A binder at this site on ribonuclease P protein component 2, from Methanonatronarchaeia, faced a mixed chemical problem. The target's helices and strands present tryptophan and tyrosine rings alongside charged side chains, so a partner has to cover nonpolar surface while compensating the polar groups it takes out of water.

The target sequence was: MLPPSLRDSRRYIAVHVVSSGPLERKDLVGGVWSEAVSVLGDVRAGETGLWIYGFDGQHLVVGCFDGYVGEVAGVLACVRRVGGFDVRLDVVGVSGTMRKLKKRFIQKQDE

The starting design, a helical minibinder of 94 residues, was: SDRAEAISSLEDIILNASFEIPRDKGKVPPKFTNEFKVELYKLLERHPGRIPPDLQKKLQAFFDLKGFDKLSRPEQIAKIKAVIATLEEILRLQ

Folding the sequences together gives this model.
Amino acid sequence: MLPPSLRDSRRYIAVHVVSSGPLERKDLVGGVWSEAVSVLGDVRAGETGLWIYGFDGQHLVVGCFDGYVGEVAGVLACVRRVGGFDVRLDVVGVSGTMRKLKKRFIQKQDE
Amino acid sequence: SDRAEAISSLEDIILNASFEIPRDKGKVPPKFTNEFKVELYKLLERHPGRIPPDLQKKLQAFFDLKGFDKLSRPEQIAKIKAVIATLEEILRLQ
Repeated sequence: MLPPSLRDSRRYIAVHVVSSGPLERKDLVGGVWSEAVSVLGDVRAGETGLWIYGFDGQHLVVGCFDGYVGEVAGVLACVRRVGGFDVRLDVVGVSGTMRKLKKRFIQKQDE
Repeated sequence: SDRAEAISSLEDIILNASFEIPRDKGKVPPKFTNEFKVELYKLLERHPGRIPPDLQKKLQAFFDLKGFDKLSRPEQIAKIKAVIATLEEILRLQ
């Protein structure tokens, strides 16, 4: 069982990635971490519980502790270049679980 | 599949930690360390079933390490880098 300090409530953010060219997971992970440190500073970026999860070519999942969604969403909005391409990271949903996030905001049919 | 999800989780752990660790911030970053341990713990609980026993023991030993919080930051980073090297070996074997 995880210690109480490691069982803190987390939020998951679904992000639609718009890019001028092809991106890989590692480029997005590095770009988001770099921007988080630039905007928030090294210590604060770590305090948010920031963590970047898989990328499927169109959507990225970003996690953080409850209470930090606004700051992390602000970081995502500041990202402009990743992997040599122009990008825009559009938050499309937030959920308390990865499964609900994917079902509601990523895996839905396009109408 | 469970295997594809475990591989993706390994990749996420390696990538996130690899971008964070080179930053020697002078103080223990408790939120970073906790998040790394959370994701590592989830991996150990849901392991892909193909992790070689010697590598699994290395991961468990890191999670069970007493006194990690008392180590200097360079020592903490060295321990985390050793775990990342173990995770990279596991990924290579998948």

All structures and binding effects described here came from computational prediction, and none was measured in a laboratory. Each variant was made from, and compared with, the best design up to that point, called the reference. Mutations always refer to the binder.

The sequence containing N16Q/R23E was predicted to bind the target far more loosely. In the binder's first helix, N16 had hydrogen-bonded to target W33 and the backbone of target I52 while resting against W51 and I52. Binder R23, in a loop, had only grazed target W33, V37 and D42. The variant could not be placed reliably on the target. Glutamine may have been too long for the hydrogen bonds, or glutamate unwelcome near target D42, but the two effects could not be separated.

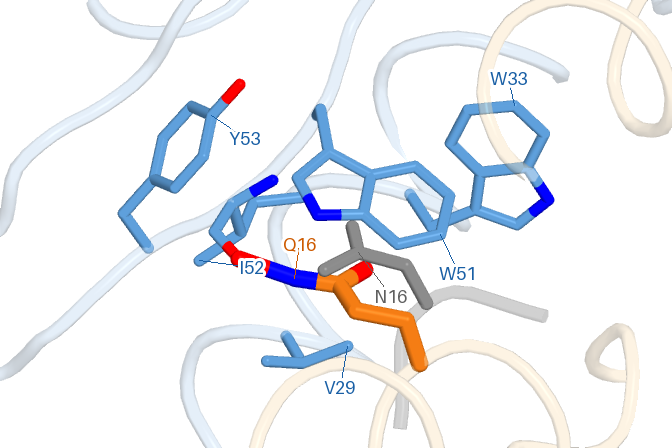
N16Q is shown with the old side chain in gray, the new one in orange, and target V29, W33, W51, I52 and Y53 in blue. Dashes in these pictures mark polar contacts in a single prediction; the text goes by what most predictions agree on, which may be fewer bonds.

For A17F/K25Y, the computed effect on binding was strongly unfavorable. Binder A17 had lain at the edge of target W51, and the binder's loop residue K25 had leaned on target D42. No dependable complex emerged. Phenylalanine could have crowded a space suited to alanine, while tyrosine removed a positive charge beside an acidic residue.

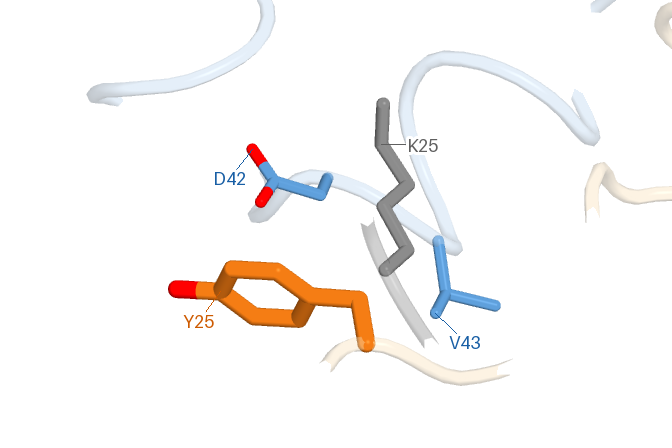
K25Y is overlaid on the reference pose beside target D42 and V43.

In the model, E39K rendered the binder much less sticky toward the target. From the second helix, E39 had lain against target W51 and Y53 and hydrogen-bonded to the latter. A carboxylate can accept a hydrogen bond from a tyrosine hydroxyl, whereas charged lysine cannot. That offers a likely explanation, although the variant's own binding geometry was uncertain.

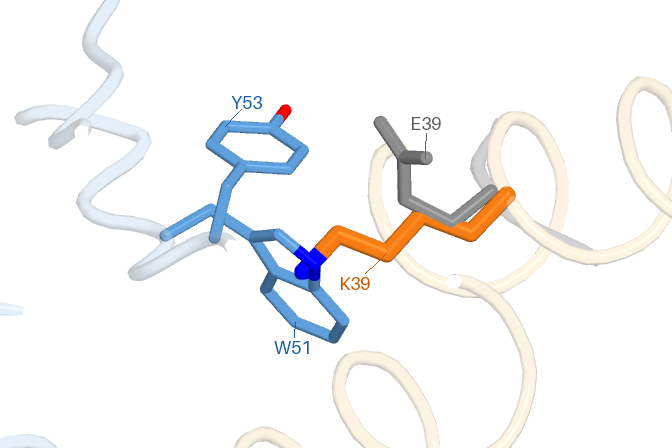
E39K is overlaid on the reference pose beside target W51 and Y53.

The predicted affinity conferred by Y41F trailed that of the reference by a wide margin. Y41, also in the second helix, had contacted target M1 and L2 and hydrogen-bonded to the M1 backbone. Phenylalanine keeps the ring and omits only the hydroxyl, so the loss of a well-defined complex suggested that this polar group mattered.

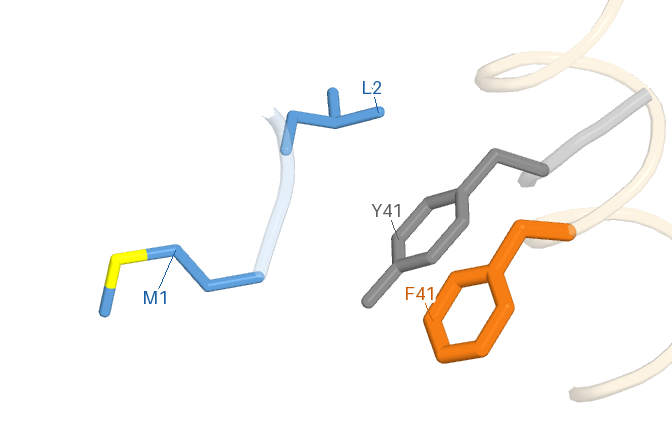
Y41F is overlaid on the reference pose beside target M1 and L2.

Taken as a pair, D12E/L15R appeared to disfavor modelled binding strongly. Binder D12 had formed a salt bridge with target R25 and touched Y53, while binder L15 had nestled against target R25, K26 and V29. The variant found no convincing orientation. Arginine would bring positive charge toward two basic residues, and glutamate would shift the carboxylate outward, so either could have been responsible.

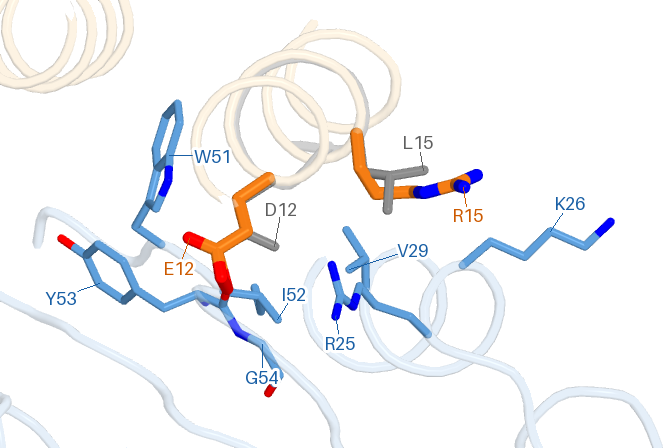
D12E/L15R is shown with target R25, K26, V29 and W51 through G54.

The sequence containing L15F/F36S was expected to bind much more loosely. Both mutations altered nonpolar contacts, those of L15 with the target helix bearing R25, K26 and V29, and that of F36 with target W51. With no trustworthy structure to inspect, plausible causes included too much bulk at position 15 and too little cover for the tryptophan at position 36.

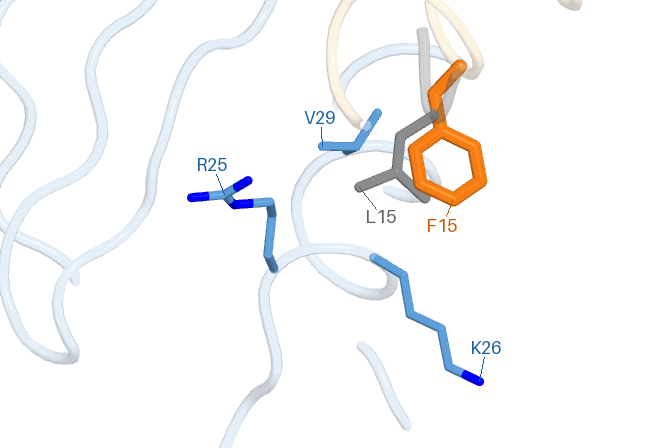
L15F is overlaid on the reference pose beside target R25, K26 and V29.

For Y41I, the predicted effect was strongly unfavorable for binding. Isoleucine has neither the ring that had met target M1 and L2 nor the hydroxyl available to the M1 backbone, and the binder's placement became uncertain. Together with Y41F, this suggested that hydrophobicity alone was insufficient here.

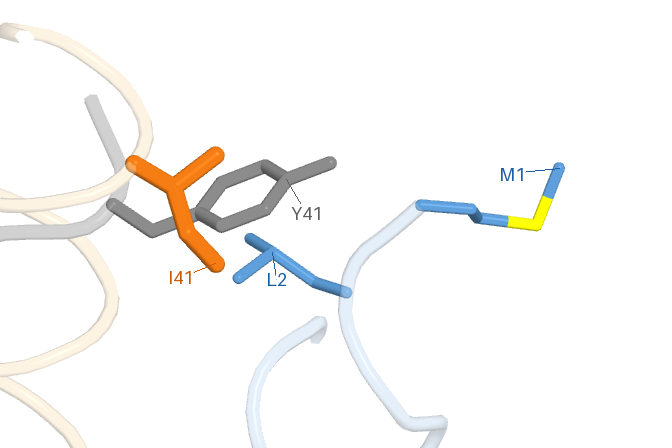
Y41I is overlaid on the reference pose beside target M1 and L2.

In the prediction, I13V/N16L left the binder far less sticky. I13 had only brushed target W51, whereas N16 had supplied hydrogen bonds to target W33 and I52. Leucine resembles asparagine in shape but has no polar side-chain atoms, making it the likelier culprit, though this double mutant, which had no settled pose, could not establish that.

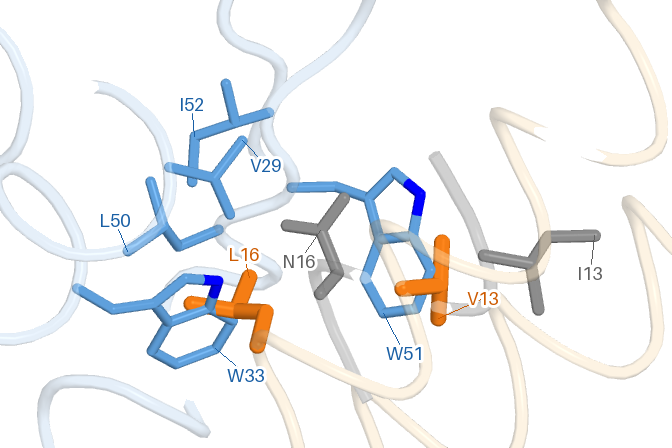
I13V/N16L is overlaid on the reference pose among target V29, W33, L50, W51 and I52.

The computed affinity conferred by F36L/V38A far exceeded that of the reference. In the second helix, L36 retained the contact with target W51 that phenylalanine had made. V38 had pressed against target L6 and R10, whereas A38 only skimmed target L2 and R10. Elsewhere, binder F32 gained contact with target W33 and a backbone-to-backbone hydrogen bond with target G46. There were apparent costs too: binder K42 approached the similarly charged target R10, binder F19 lost target V29, and binder E20 lost target W33.

Smaller side chains may have let the helix settle more comfortably, which would explain how contacts changed at unmutated positions. Neither mutation could be credited alone, and both were carried forward in the new reference.

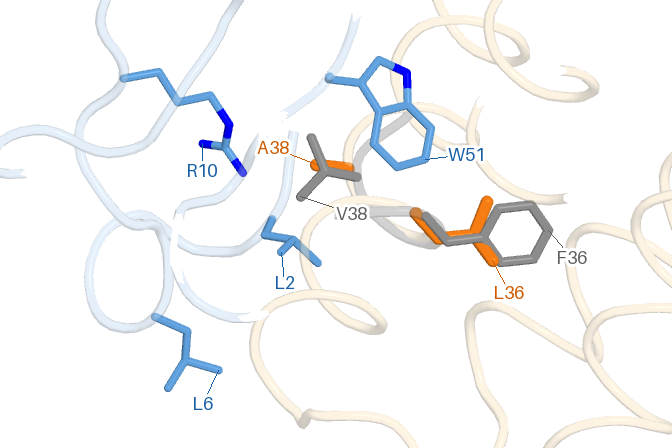
F36L/V38A is shown with target L2, L6, R10 and W51.

Taken on its own, L15I appeared to disfavor predicted binding sharply. Leucine had fitted against target R25, K26 and V29, but its isomer yielded no reliable arrangement. Isoleucine branches closer to the backbone and is somewhat less suited to helices, so shape probably mattered as well as hydrophobicity.

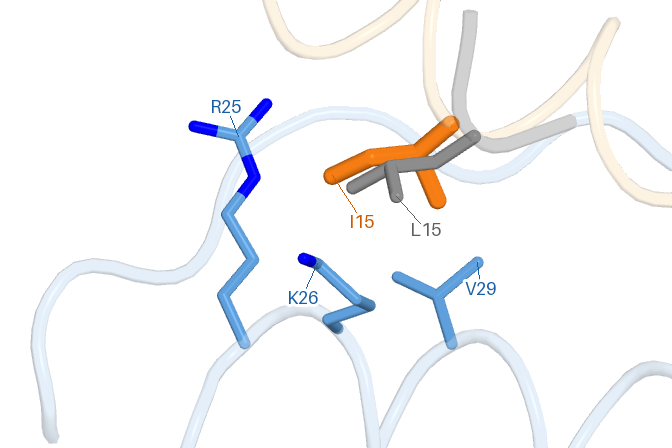
L15I is shown with target R25, K26 and V29.

The E35Q/F63I mutant was classed as roughly neutral for predicted affinity. Binder E35 had formed a salt bridge with target R10, and Q35 replaced it with a hydrogen bond while staying against target W51. In the third helix, I63 lightly touched target L6, where F63 had made no consistent contact, and binder I13 gained packing against target W51. A neutral partner for R10 thus seemed tolerable, at least in this combination. Neither mutation was kept.

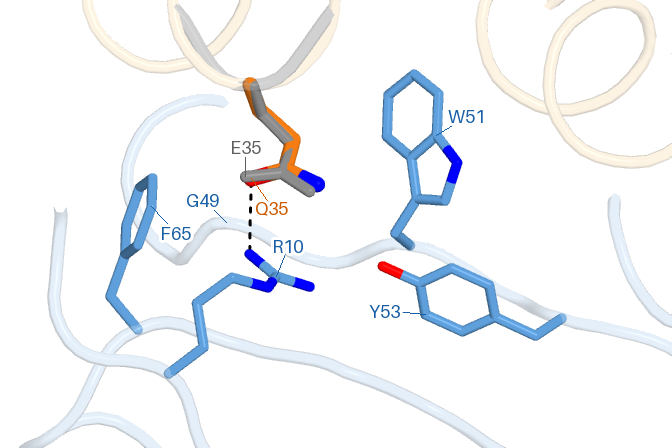
E35Q is shown with target R10, G49, W51, Y53 and F65.

The sequence containing E11D was predicted to bind far more loosely. Both glutamate and the shorter aspartate formed a salt bridge from the first helix to target R25, so the contacts did not explain the loss. E11 was retained.

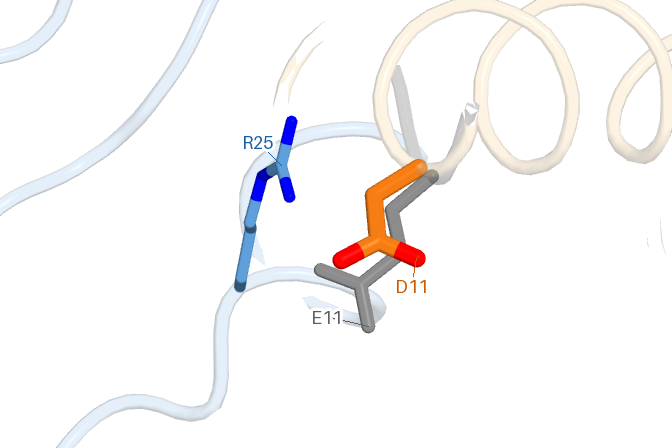
E11D is shown with target R25.

For E20Y, the computed effect was favorable for binding. In the reference, E20 had no lasting contact with the target. From the same spot late in the first helix, tyrosine reached target W33, A45 and G46 and hydrogen-bonded to the backbone of target D42. Binder F19 also regained target V29, although binder Y41 lost its packing against target M1.

Tyrosine plausibly suited this position because its ring could cover nonpolar surface while its hydroxyl satisfied a backbone group. E20Y joined F36L/V38A in the new reference.

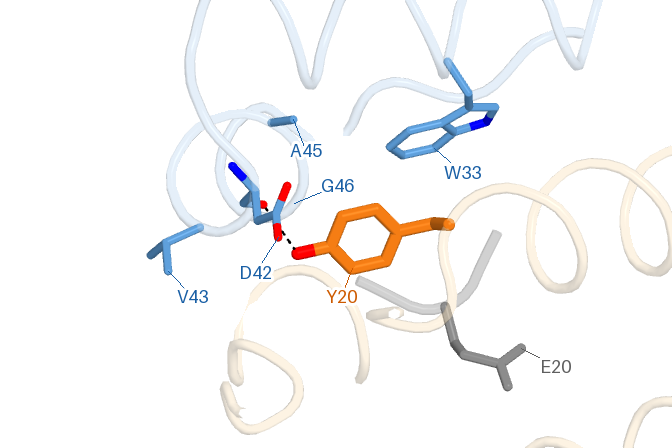
E20Y is shown with target W33, D42, V43, A45 and G46.

As modelled, L15P rendered the binder much less sticky. Proline still touched target K26 and V29 but gave up leucine's contact with R25. Binder S8 lost a hydrogen bond to target R25, and binder F19 moved off target V29 and G30 and onto V37. A new salt bridge from binder R23 to target D42 and contact between binder E35 and target F65 did not compensate. Proline lacks the backbone hydrogen needed within a helix and may have distorted this one.

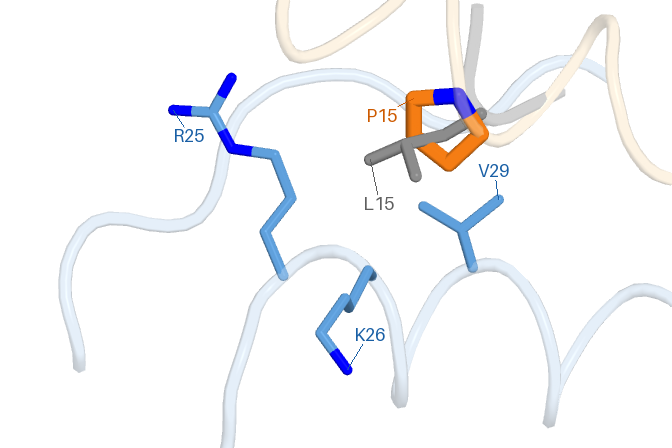
L15P is shown with target R25, K26 and V29.

The predicted affinity conferred by S8E about equaled that of the reference. This first-helix position kept its backbone hydrogen bond to target R25 and exchanged serine's side-chain hydrogen bond for contact with target G54. The added acid formed no salt bridge, a reminder that a nearby opposite charge does not guarantee one. The reference kept S8.

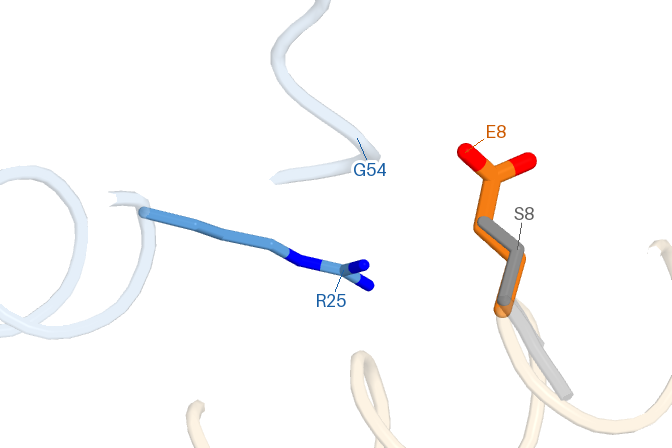
S8E is shown with target R25 and G54.

Taken on its own, N16L appeared strongly to disfavor computed binding. The amide that had bonded to target W33 and the I52 backbone was gone, and no credible pose remained. Leucine had earlier been tried only alongside I13V, but here it was sufficient for a large loss, even in an improved binder. The inference was that this position needed polar atoms despite its largely nonpolar neighbors.

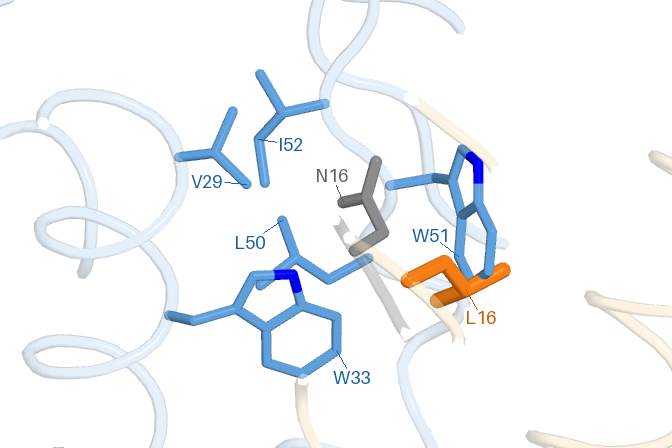
N16L is overlaid on the reference pose among target V29, W33, L50, W51 and I52.

The D12Y/N16Y mutant was classed as severely affinity-reducing in the prediction. In the reference, D12 hydrogen-bonded to the backbone of target G54 besides pairing with target R25 and touching Y53, and N16 made its hydrogen bonds one helical turn away. Two large rings probably could not reproduce these short-range interactions, but the complex was too uncertain to show how, and neither mutation was isolated.

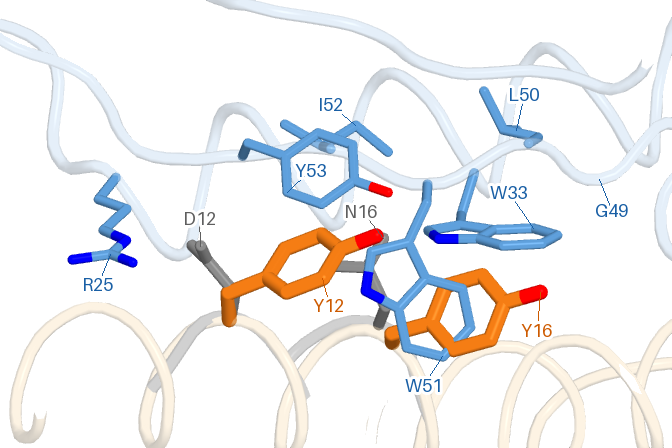
D12Y/N16Y is overlaid on the reference pose among target R25, W33 and G49 through Y53.

The sequence containing D12W was expected to bind far more loosely. Tryptophan spread across target R25, V29, I52, Y53, G54 and F55, but forfeited aspartate's salt bridge and its hydrogen bond to G54. Hydrogen bonds also disappeared between binder S8 and target R25, binder N16 and target W33, and binder Y20 and target D42. In return, binder N34 touched target L6 and binder E35 hydrogen-bonded to target Y53. The bulky ring seemed to obtain its broad contact at the expense of polar interactions along the first helix, and it was not kept.

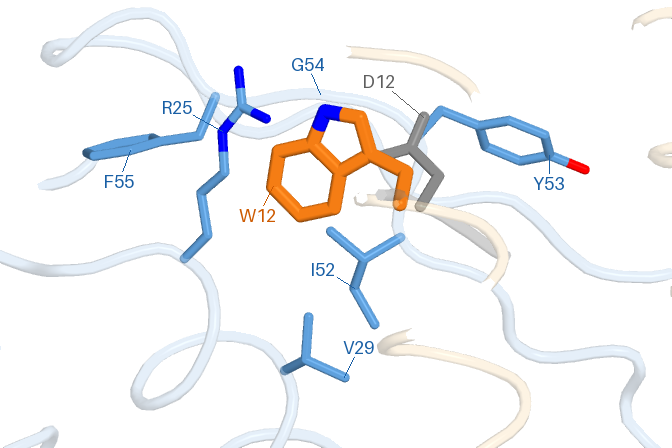
D12W is shown with target R25, V29, I52, Y53, G54 and F55.

The best design overall carried E20Y/F36L/V38A. It had a confidently modelled interface and was predicted to bind far better than the starting design.

Its sequence was: SDRAEAISSLEDIILNASFYIPRDKGKVPPKFTNELKAELYKLLERHPGRIPPDLQKKLQAFFDLKGFDKLSRPEQIAKIKAVIATLEEILRLQ

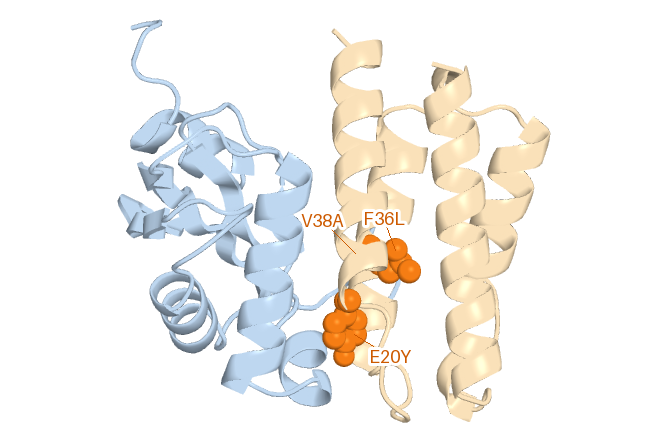
The whole final complex is shown with the target in pale blue, the binder in pale orange, and the side chains changed by E20Y/F36L/V38A as orange spheres.

Along the binder's first helix, the predictions favored closely specified side chains. These were glutamate at 11 and aspartate at 12 facing target R25, leucine at 15 against the target helix, and asparagine at 16 linking target W33 to the I52 backbone. Beyond them, binder F19 and a tyrosine at 20 covered target W33, with the tyrosine also bonding to the target backbone.

Along the second helix, they favored the smaller pair of leucine at 36 and alanine at 38, with binder F32 lying against target W33, G46 and W51. They also favored glutamate at 39 for target Y53 and tyrosine at 41 beside the target's N-terminus. Positions 8 and 35 appeared to allow some polar substitution. The changes to avoid, by these predictions, were isoleucine or proline at 15, a nonpolar residue at 16, a bulky ring at 12, charge reversal at 39, and even such modest alterations as shortening the acid at 11 or removing the hydroxyl at 41.